# Designing a minibinder for a DUF6314 protein

The target is a DUF6314 domain-containing protein from Nocardioidaceae.

Target sequence: MGTEPLPTDLLGTWTLTRVVDDHLTGERRDVVGVTTLAVESPDRVRWSEEGTMTWAGRSVPVSRTLYVERAGETWEVTFSDGRPFHPWSVGHRVGHPCGADHYDGLIEVGPEGWSVEWRATGPEKDYVMTTVHSDRRAARRSSD

Starting binder sequence: MIIPEGPREWMERLYEAAREFRRTGDPRGLREALVEVMGAFGYDREEVRRAAERLSREDLRRLAQFLLQAKPWADPASLVRAAYEILLALAR

Modelled complex:
């Protein structure tokens, strides 16, 4: 039961900010850009991200496309090639042990936007990645 | 050009080379893997080779760290694209 928003409740264009705090290196990566959630079909939401990453004094263009796909009563985040990534499960901590690595994720939605936190630990990684989506603009309300 | 039928296998080769570089400090395997894998995804091999040779060991460690950390966040083609952009930015 709950207050789990669906991906269709978050449609629109959002300001994207992301920070990766890398505890192994002490370095920080910052991304500023745009996230767009748009319906492709009743069972499929396209999740596009575009931005610029700042790292070690350099600026790097970055982008990715994910999908959130409905399967029965659940939604699953998938990569652009169709492989599953993780469930869409707002407010519920998800854990993923993978070999010697552990991934701990949380999607939260609030009145001003939504966020995703991932904590990753393992022999070759120790970081926290925090992404905030804010300043929503609803493109479909635009008058043409 | 991207070759879709081998993207996971090519990406795994790149991860393994990054891991080996972290373990041994020897940059040769990772520099070679960058050329081979990015070439398989359609990037200019000579451009990649020159950029990889220009990278300091410290910047090569940054690129390796990115590869090892980014595996669960995007598909292989997107990860290779990001790695390519980072390589060029670090190599100036």
């Amino acid at each position: 039961m709950g207050t789990e928003p669906l991906p269709t409740d978050l449609l629109g264009t959002w300001t994207l900010t992301r920070v990766v705090d890398d505890h192994l290196t002490g370095e920080r990566r910052d991304v500023v850009g745009v996230t767009t959630l748009a319906v492709e079909s009743p069972d499929r939401v396209r999740w596009s991200e575009e931005g610029t990453m700042t790292w070690a004094g350099r600026s790097v263009p970055v982008s990715r496309t994910l999908y959130v796909e409905r399967a029965g009563e659940t939604w699953e985040v998938t990569f652009s090639d169709g492989r599953p990534f993780h469930p869409w499960s707002v407010g519920h901590r998800v854990g993923h042990p993978c070999g010697a690595d552990h991934y701990d994720g949380l999607i939260e939605v609030g009145p001003e936007g939504w966020s995703v936190e991932w904590r990753a630990t393992g022999p070759e990684k120790d970081y926290v990645m925090t992404t905030v989506h804010s300043d929503r603009r609803a493109a479909r309300r635009s008058s043409d | 050009m991207i070759i879709p039928e081998g993207p996971r296998e090519w990406m795994e080769r790149l991860y393994e080379a990054a891991r080996e570089f972290r373990r041994t400090g020897d940059p040769r395997g990772l520099r070679e893997a960058l050329v081979e894998v990015m070439g398989a995804f359609g990037y200019d091999r000579e451009e990649v080779r020159r950029a990889a040779e220009r990278l300091s060991r410290e910047d090569l460690r940054r690129l390796a760290q990115f590869l090892l950390q980014a595996k669960p966040w995007a598909d292989p083609a997107s990860l290779v694209r990001a790695a390519y952009e980072i390589l060029l930015a670090l190599a100036r």

Every structure and outcome here is a model's prediction, not an experimental measurement.

## Around the target's Glu124 and Trp55

Should I prioritize R19Y with A89I when choosing which binders to make?

No, predicted binding falls, so the starting binder remains the working design, the one each variant is built on. The binder's Arg19 forms a salt bridge with target Glu124, whereas neutral Tyr19 only rests against target Pro123 and Glu124. Binder Ile89 reaches target Arg58, and the whole binder shifts, so neither edit can be blamed alone.

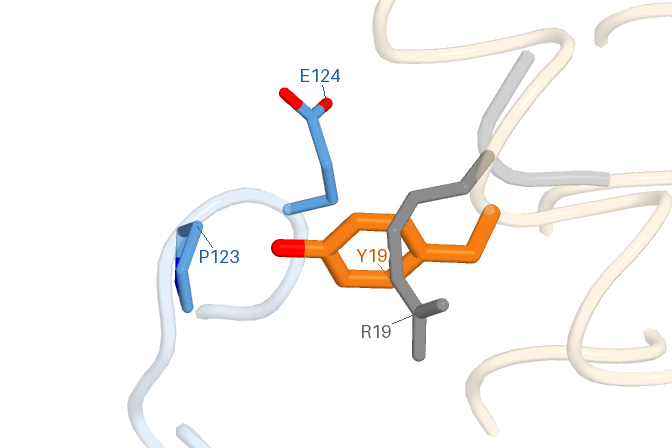
R19Y, with the old side chain in gray, the new one in orange, and target Pro123 and Glu124 in blue. Throughout, dashed lines are the polar contacts of just the one model drawn; the text counts only contacts that most of the models share.

What is the call on R62D with F66L: keep, cut, or indifferent?

Cut; modelled binding worsens. Binder Arg62 pairs with target Glu27 and lies against Trp55 and Ala56, contacts that the short, negative aspartate gives up. At binder position 66, leucine touches target Met53 instead of Trp55. Both edits withdraw from that tryptophan, which may contribute.

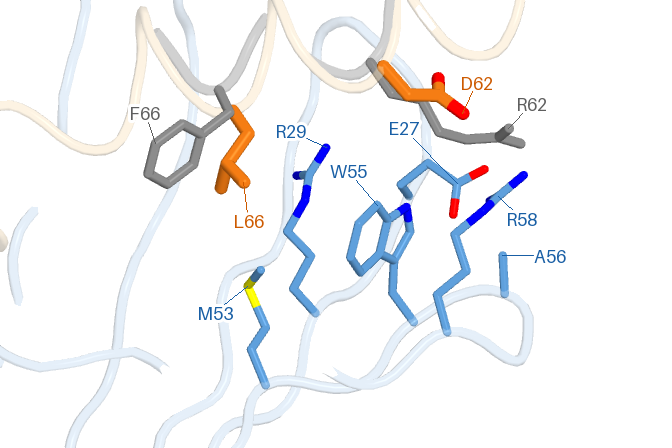
R62D and F66L near target Glu27, Met53, Trp55 and Arg58.

I need a binder at least as good as the working design. Does R19M with R92H clear that bar?

No, it is predicted to fall short. Binder Met19 still touches target Glu124 but cannot form a salt bridge, although binder Arg22 picks one up. Binder position 92 has no lasting target contact before or after, making the lost charge at 19 the likelier cause.

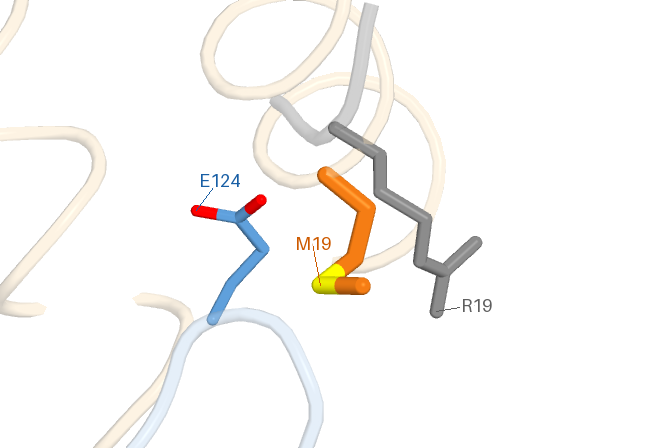
R19M beside target Glu124.

Would R19K be preferred over the working design for engaging the target?

No; the two are expected to bind about equally, and the binder keeps Arg19. Lysine touches target Glu124 without a salt bridge, so that bond seems dispensable. Alongside the tyrosine and methionine variants, this suggests that positive charge near the glutamate is what helps.

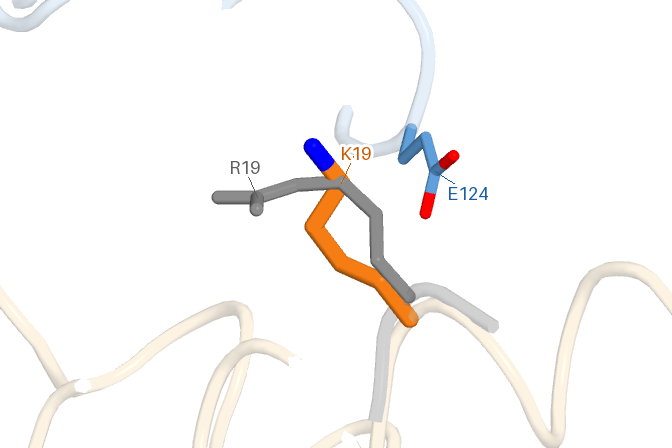
R19K beside target Glu124.

## The target's Arg83 loop, Asp22 and Arg58

Does R8E with Q69N deserve priority?

There is no particular reason; computed binding is about unchanged, and neither edit is adopted. Binder Glu8 removes the like-charge encounter between Arg8 and target Arg83 but finds no stable partner. Binder Asn69, shorter than glutamine, keeps the hydrogen bonds to target Asp22 and Tyr127 and loses the one to Arg29. The effects may be small, or may cancel.

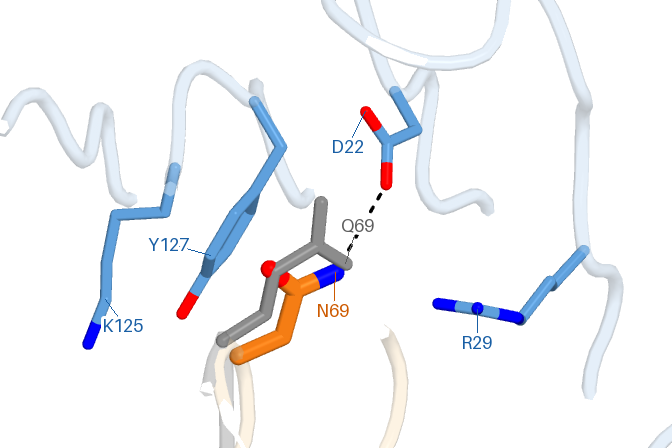
Q69N among target Asp22, Arg29, Lys125 and Tyr127.

Keep, cut, or indifferent on D59S?

Cut; predicted binding worsens. Binder Asp59 forms a salt bridge with target Arg58, while neutral serine makes no persistent contact. Losing that charge pair plausibly costs the design in this pose.

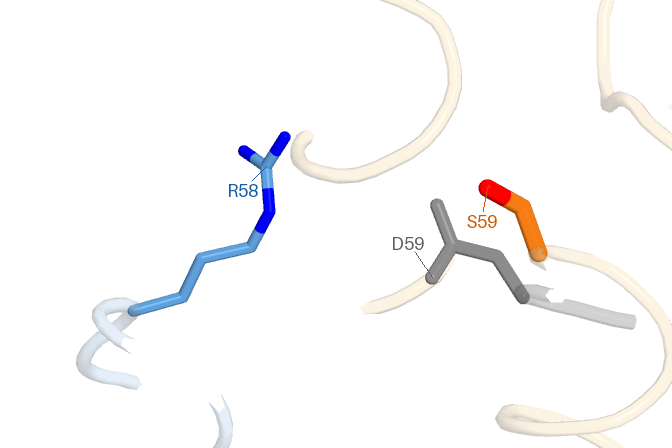
D59S beside target Arg58.

Is R8Y with K71Y at least as good as the working design?

Yes, it surpasses it in predicted binding and becomes the working design. Where binder Arg8 faced the positive target Arg83, Tyr8 lies against target Phe79, Asp81 and Arg83 and hydrogen-bonds to Ser80. Binder Tyr71 replaces a lysine with no regular partner, touching target Cys98 and forming a backbone hydrogen bond to Lys125.

The pose also shifts. Binder Glu9 and Glu12 now pair with target Arg83, and binder Tyr15 bonds to target Asp101, while the earlier salt bridges of binder Arg19 and Asp59 break. Aromatic rings with polar tips appear to suit these mixed surfaces, though their contributions cannot be separated.

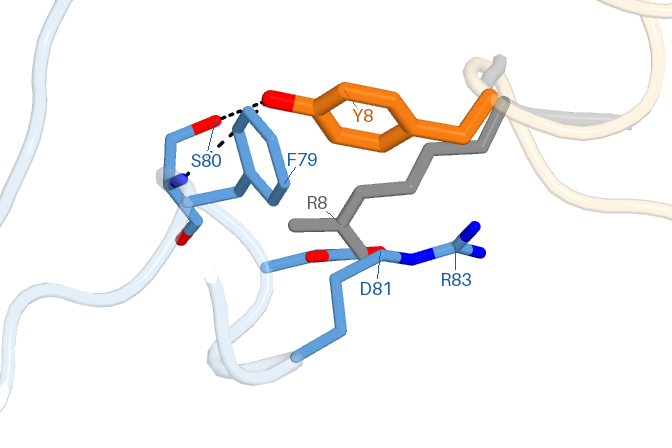
R8Y with target Phe79, Ser80, Asp81 and Arg83, the old binder overlaid on the new pose.

## The target strands around Ser63 and Tyr127

Would Q69Y with D75L be preferred over the working design?

No, the working design is predicted to bind far better. Binder Tyr69 reaches target Val20 and Met53 but gives up glutamine's hydrogen bonds to Asp22 and Arg29. Binder Leu75 keeps the backbone pairing with target Ser63, but its nonpolar side chain cannot replace aspartate's bond to the backbone of target Thr65. Either edit could be responsible.

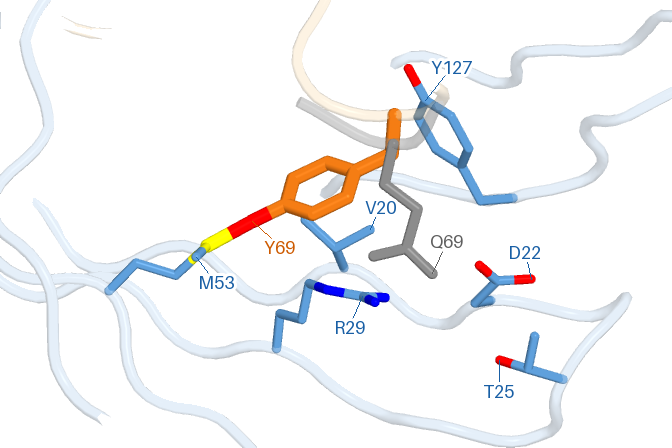
Q69Y among target Val20, Asp22, Arg29, Met53 and Tyr127.

Should I prioritize R23E with D75S?

No, deprioritize it; modelled binding falls steeply. Binder position 23 only grazes target Glu124 either way, though glutamate brings a like charge near it. Binder Ser75 bonds to target Ser63 but loses aspartate's contacts with Arg64 and Thr65. Both variants lacking Asp75 lose the Thr65 bond and fare badly, which suggests that it matters, although neither isolates it.

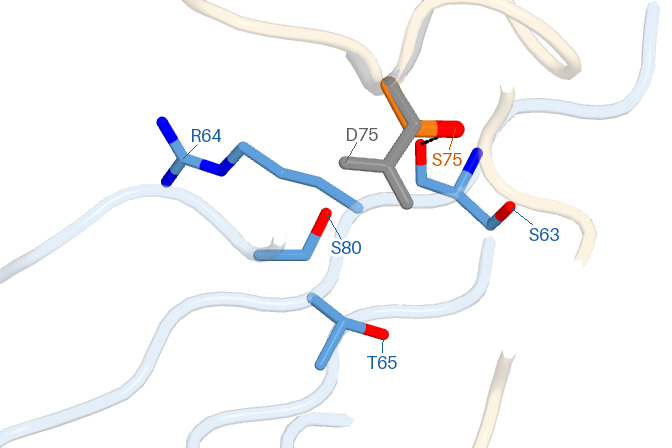
D75S near target Ser63, Arg64, Thr65 and Ser80.

What is the call on L68M?

Keep; computed binding improves, and the edit joins the working design. Binder Met68 retains leucine's backbone hydrogen bond to target Lys125 and adds contact with Glu124. Its longer, unbranched side chain probably reaches that loop more easily.

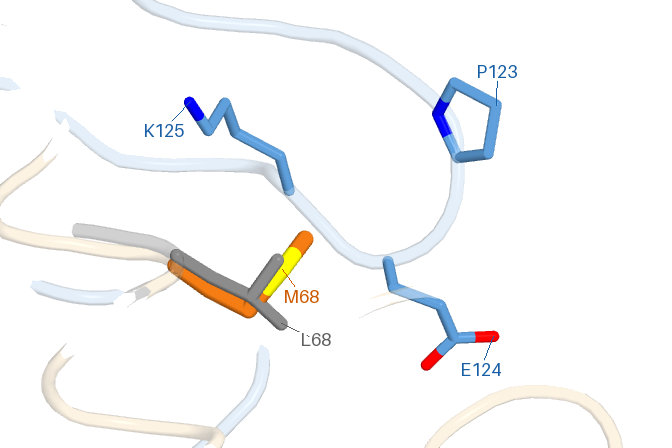
L68M beside target Pro123, Glu124 and Lys125.

Does W73V clear the bar set by the working design?

No, its predicted binding falls far short. Binder Trp73 nestles among target Phe85, Tyr103, Trp118 and Met129 and hydrogen-bonds to Tyr127. Valine reaches only the first two and makes no such bond, so it probably leaves this largely aromatic pocket underfilled.

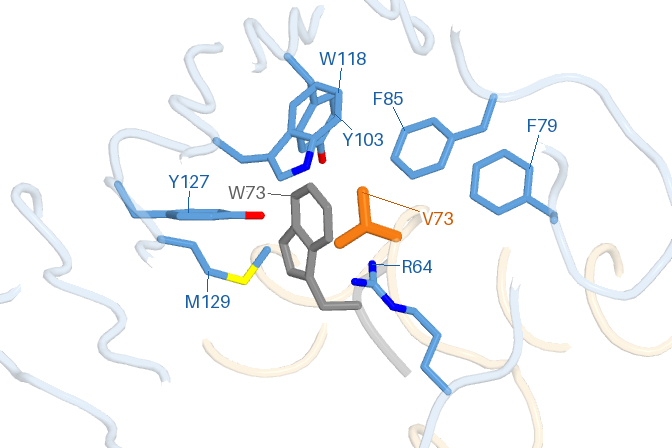
W73V among target Phe85, Tyr103, Trp118, Tyr127 and Met129.

## The target's Glu27, Trp55 and Arg83

Would Q65K engage the target better than the working design?

No; neither has a clear predicted advantage, so binder Gln65 stays. Lysine preserves the contact with target Thr25 and adds a salt bridge to Glu27. The cost of drawing charges away from water may offset that attraction.

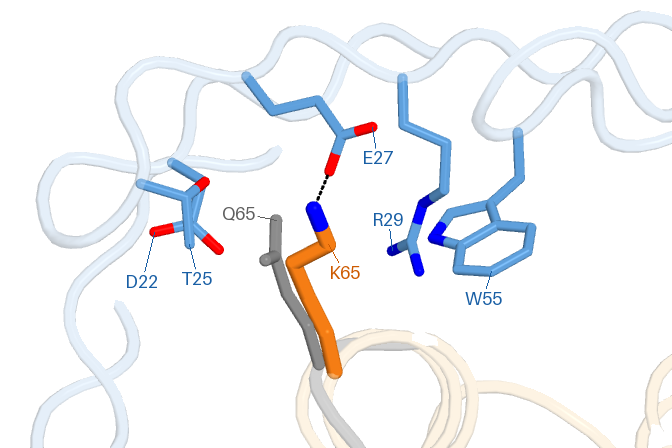
Q65K near target Asp22, Thr25 and Glu27.

Is L90I worth prioritizing?

Not particularly; expected binding is about the same, and binder Leu90 stays. Isoleucine touches target Trp55, where leucine has no consistent contact in this pose, but the addition brings no evident benefit.

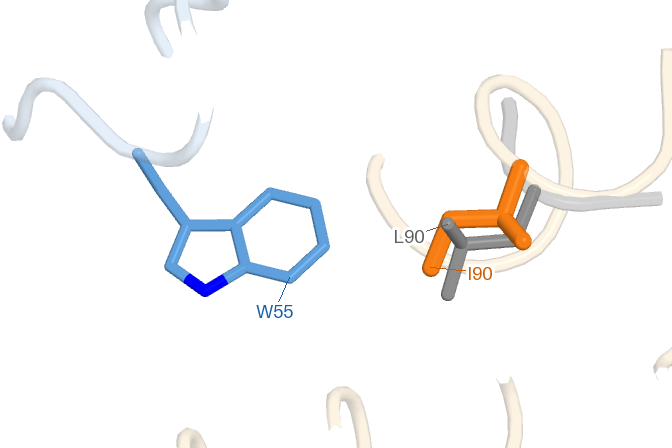
L90I beside target Trp55.

Keep, cut, or indifferent on E9N with E85Q?

Cut; modelled binding worsens. Binder Asn9 makes a hydrogen bond to target Arg83 in place of glutamate's salt bridge. Binder position 85 only brushes target Val60 and Pro61 with either side chain, so the lost charge pair is the more likely explanation.

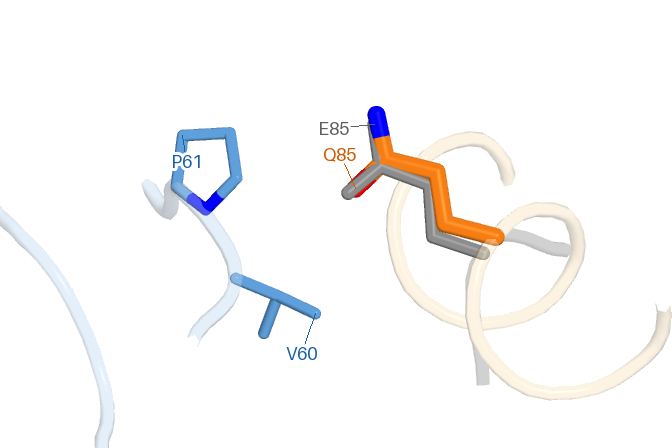
E85Q near target Val60 and Pro61.

## The target strands around Val20 and Met53

Does R62T with Q69I at least match the working design?

Yes, it is predicted to surpass it, and both edits are carried forward. Binder Thr62 touches target Arg58, where arginine leaned on Trp55. Binder Ile69 gives up glutamine's hydrogen bonds and instead fits against target Val20, Asp22, Arg29 and Tyr127. Binder Phe66 also gains target Val60. Closer nonpolar packing may outweigh the lost bonds, but the credit belongs to the pair of edits.

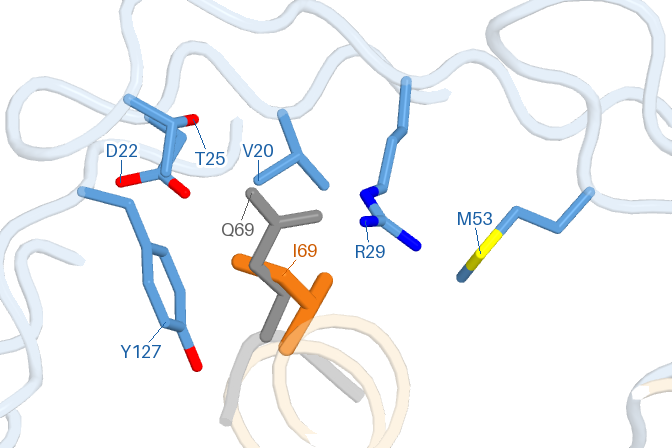
Q69I among target Val20, Asp22, Arg29 and Tyr127.

Would F66M be preferred over the working design?

No, the working design is expected to bind better. Binder Phe66 spans target Met53, Trp55 and Val60, while methionine holds only Met53. A slender chain apparently covers this hydrophobic patch less well than a ring.

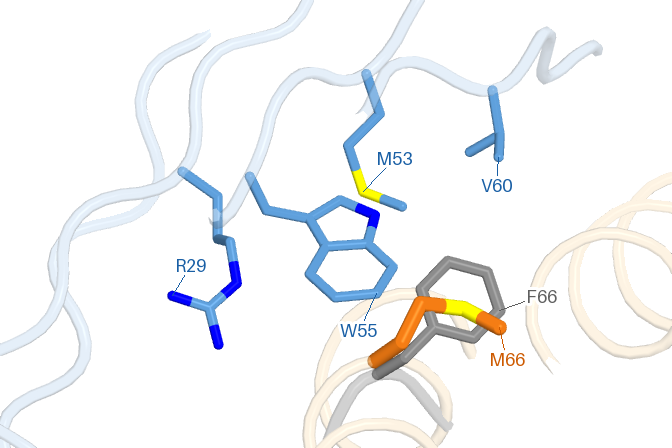
F66M near target Met53, Trp55 and Val60.

Should I prioritize F66L?

No, predicted binding falls, and binder Phe66 stays. Leucine keeps target Met53 and Trp55 but misses Val60. Since methionine misses it too, hydrophobicity alone seems insufficient without the ring's breadth.

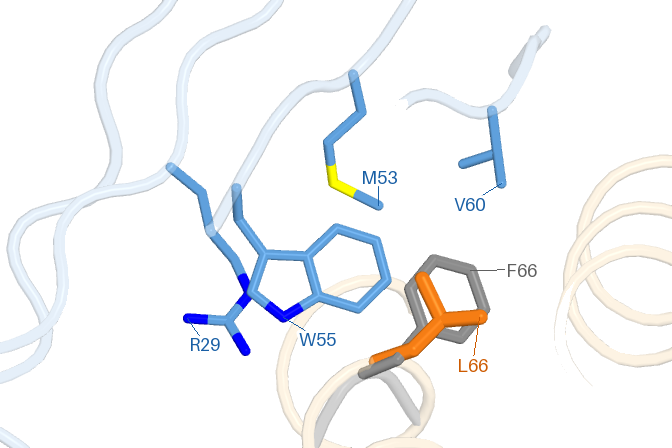
F66L near target Met53, Trp55 and Val60.

## The whole interface

The best design carries R8Y, R62T, L68M, Q69I and K71Y. It is predicted to bind far better than the starting binder, and its interface is modelled with confidence.

Final binder sequence: MIIPEGPYEWMERLYEAAREFRRTGDPRGLREALVEVMGAFGYDREEVRRAAERLSREDLRTLAQFLMIAYPWADPASLVRAAYEILLALAR

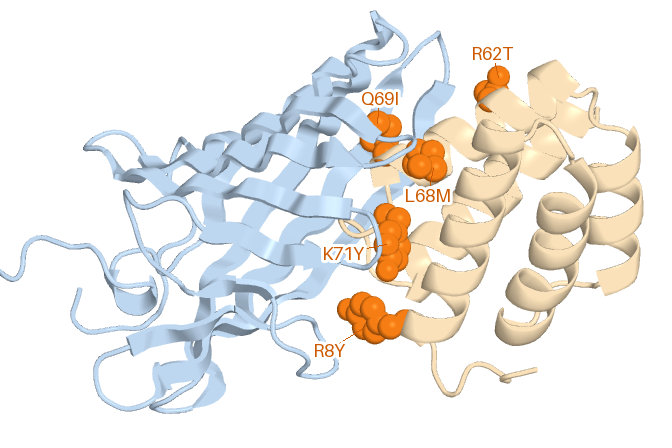
The final complex, with the target in pale blue, the binder in pale orange, and side chains that differ from the start as orange spheres.

What does this target want from a binder?

The predictions most clearly favor large aromatic side chains on its hydrophobic surfaces: binder Trp73 in the pocket around target Trp118, and binder Phe66 across target Met53, Trp55 and Val60. They also favor a flexible methionine at binder position 68, beside target Glu124.

Paired edits give less direct support to binder Tyr8 against the target's Arg83 loop, binder Tyr71 by target Cys98, and binder Thr62 together with the compact, nonpolar Ile69. They also point to acidic binder residues at 9, facing target Arg83, and at 75, bonding to the target's Thr65 backbone. In the starting pose, they favor a positive charge at binder position 19.

The predictions argue against smaller side chains at binder positions 66 and 73, and probably against neutralizing Glu9 or Asp75. An extra contact, as at binder position 65 or 90, does not by itself improve predicted binding.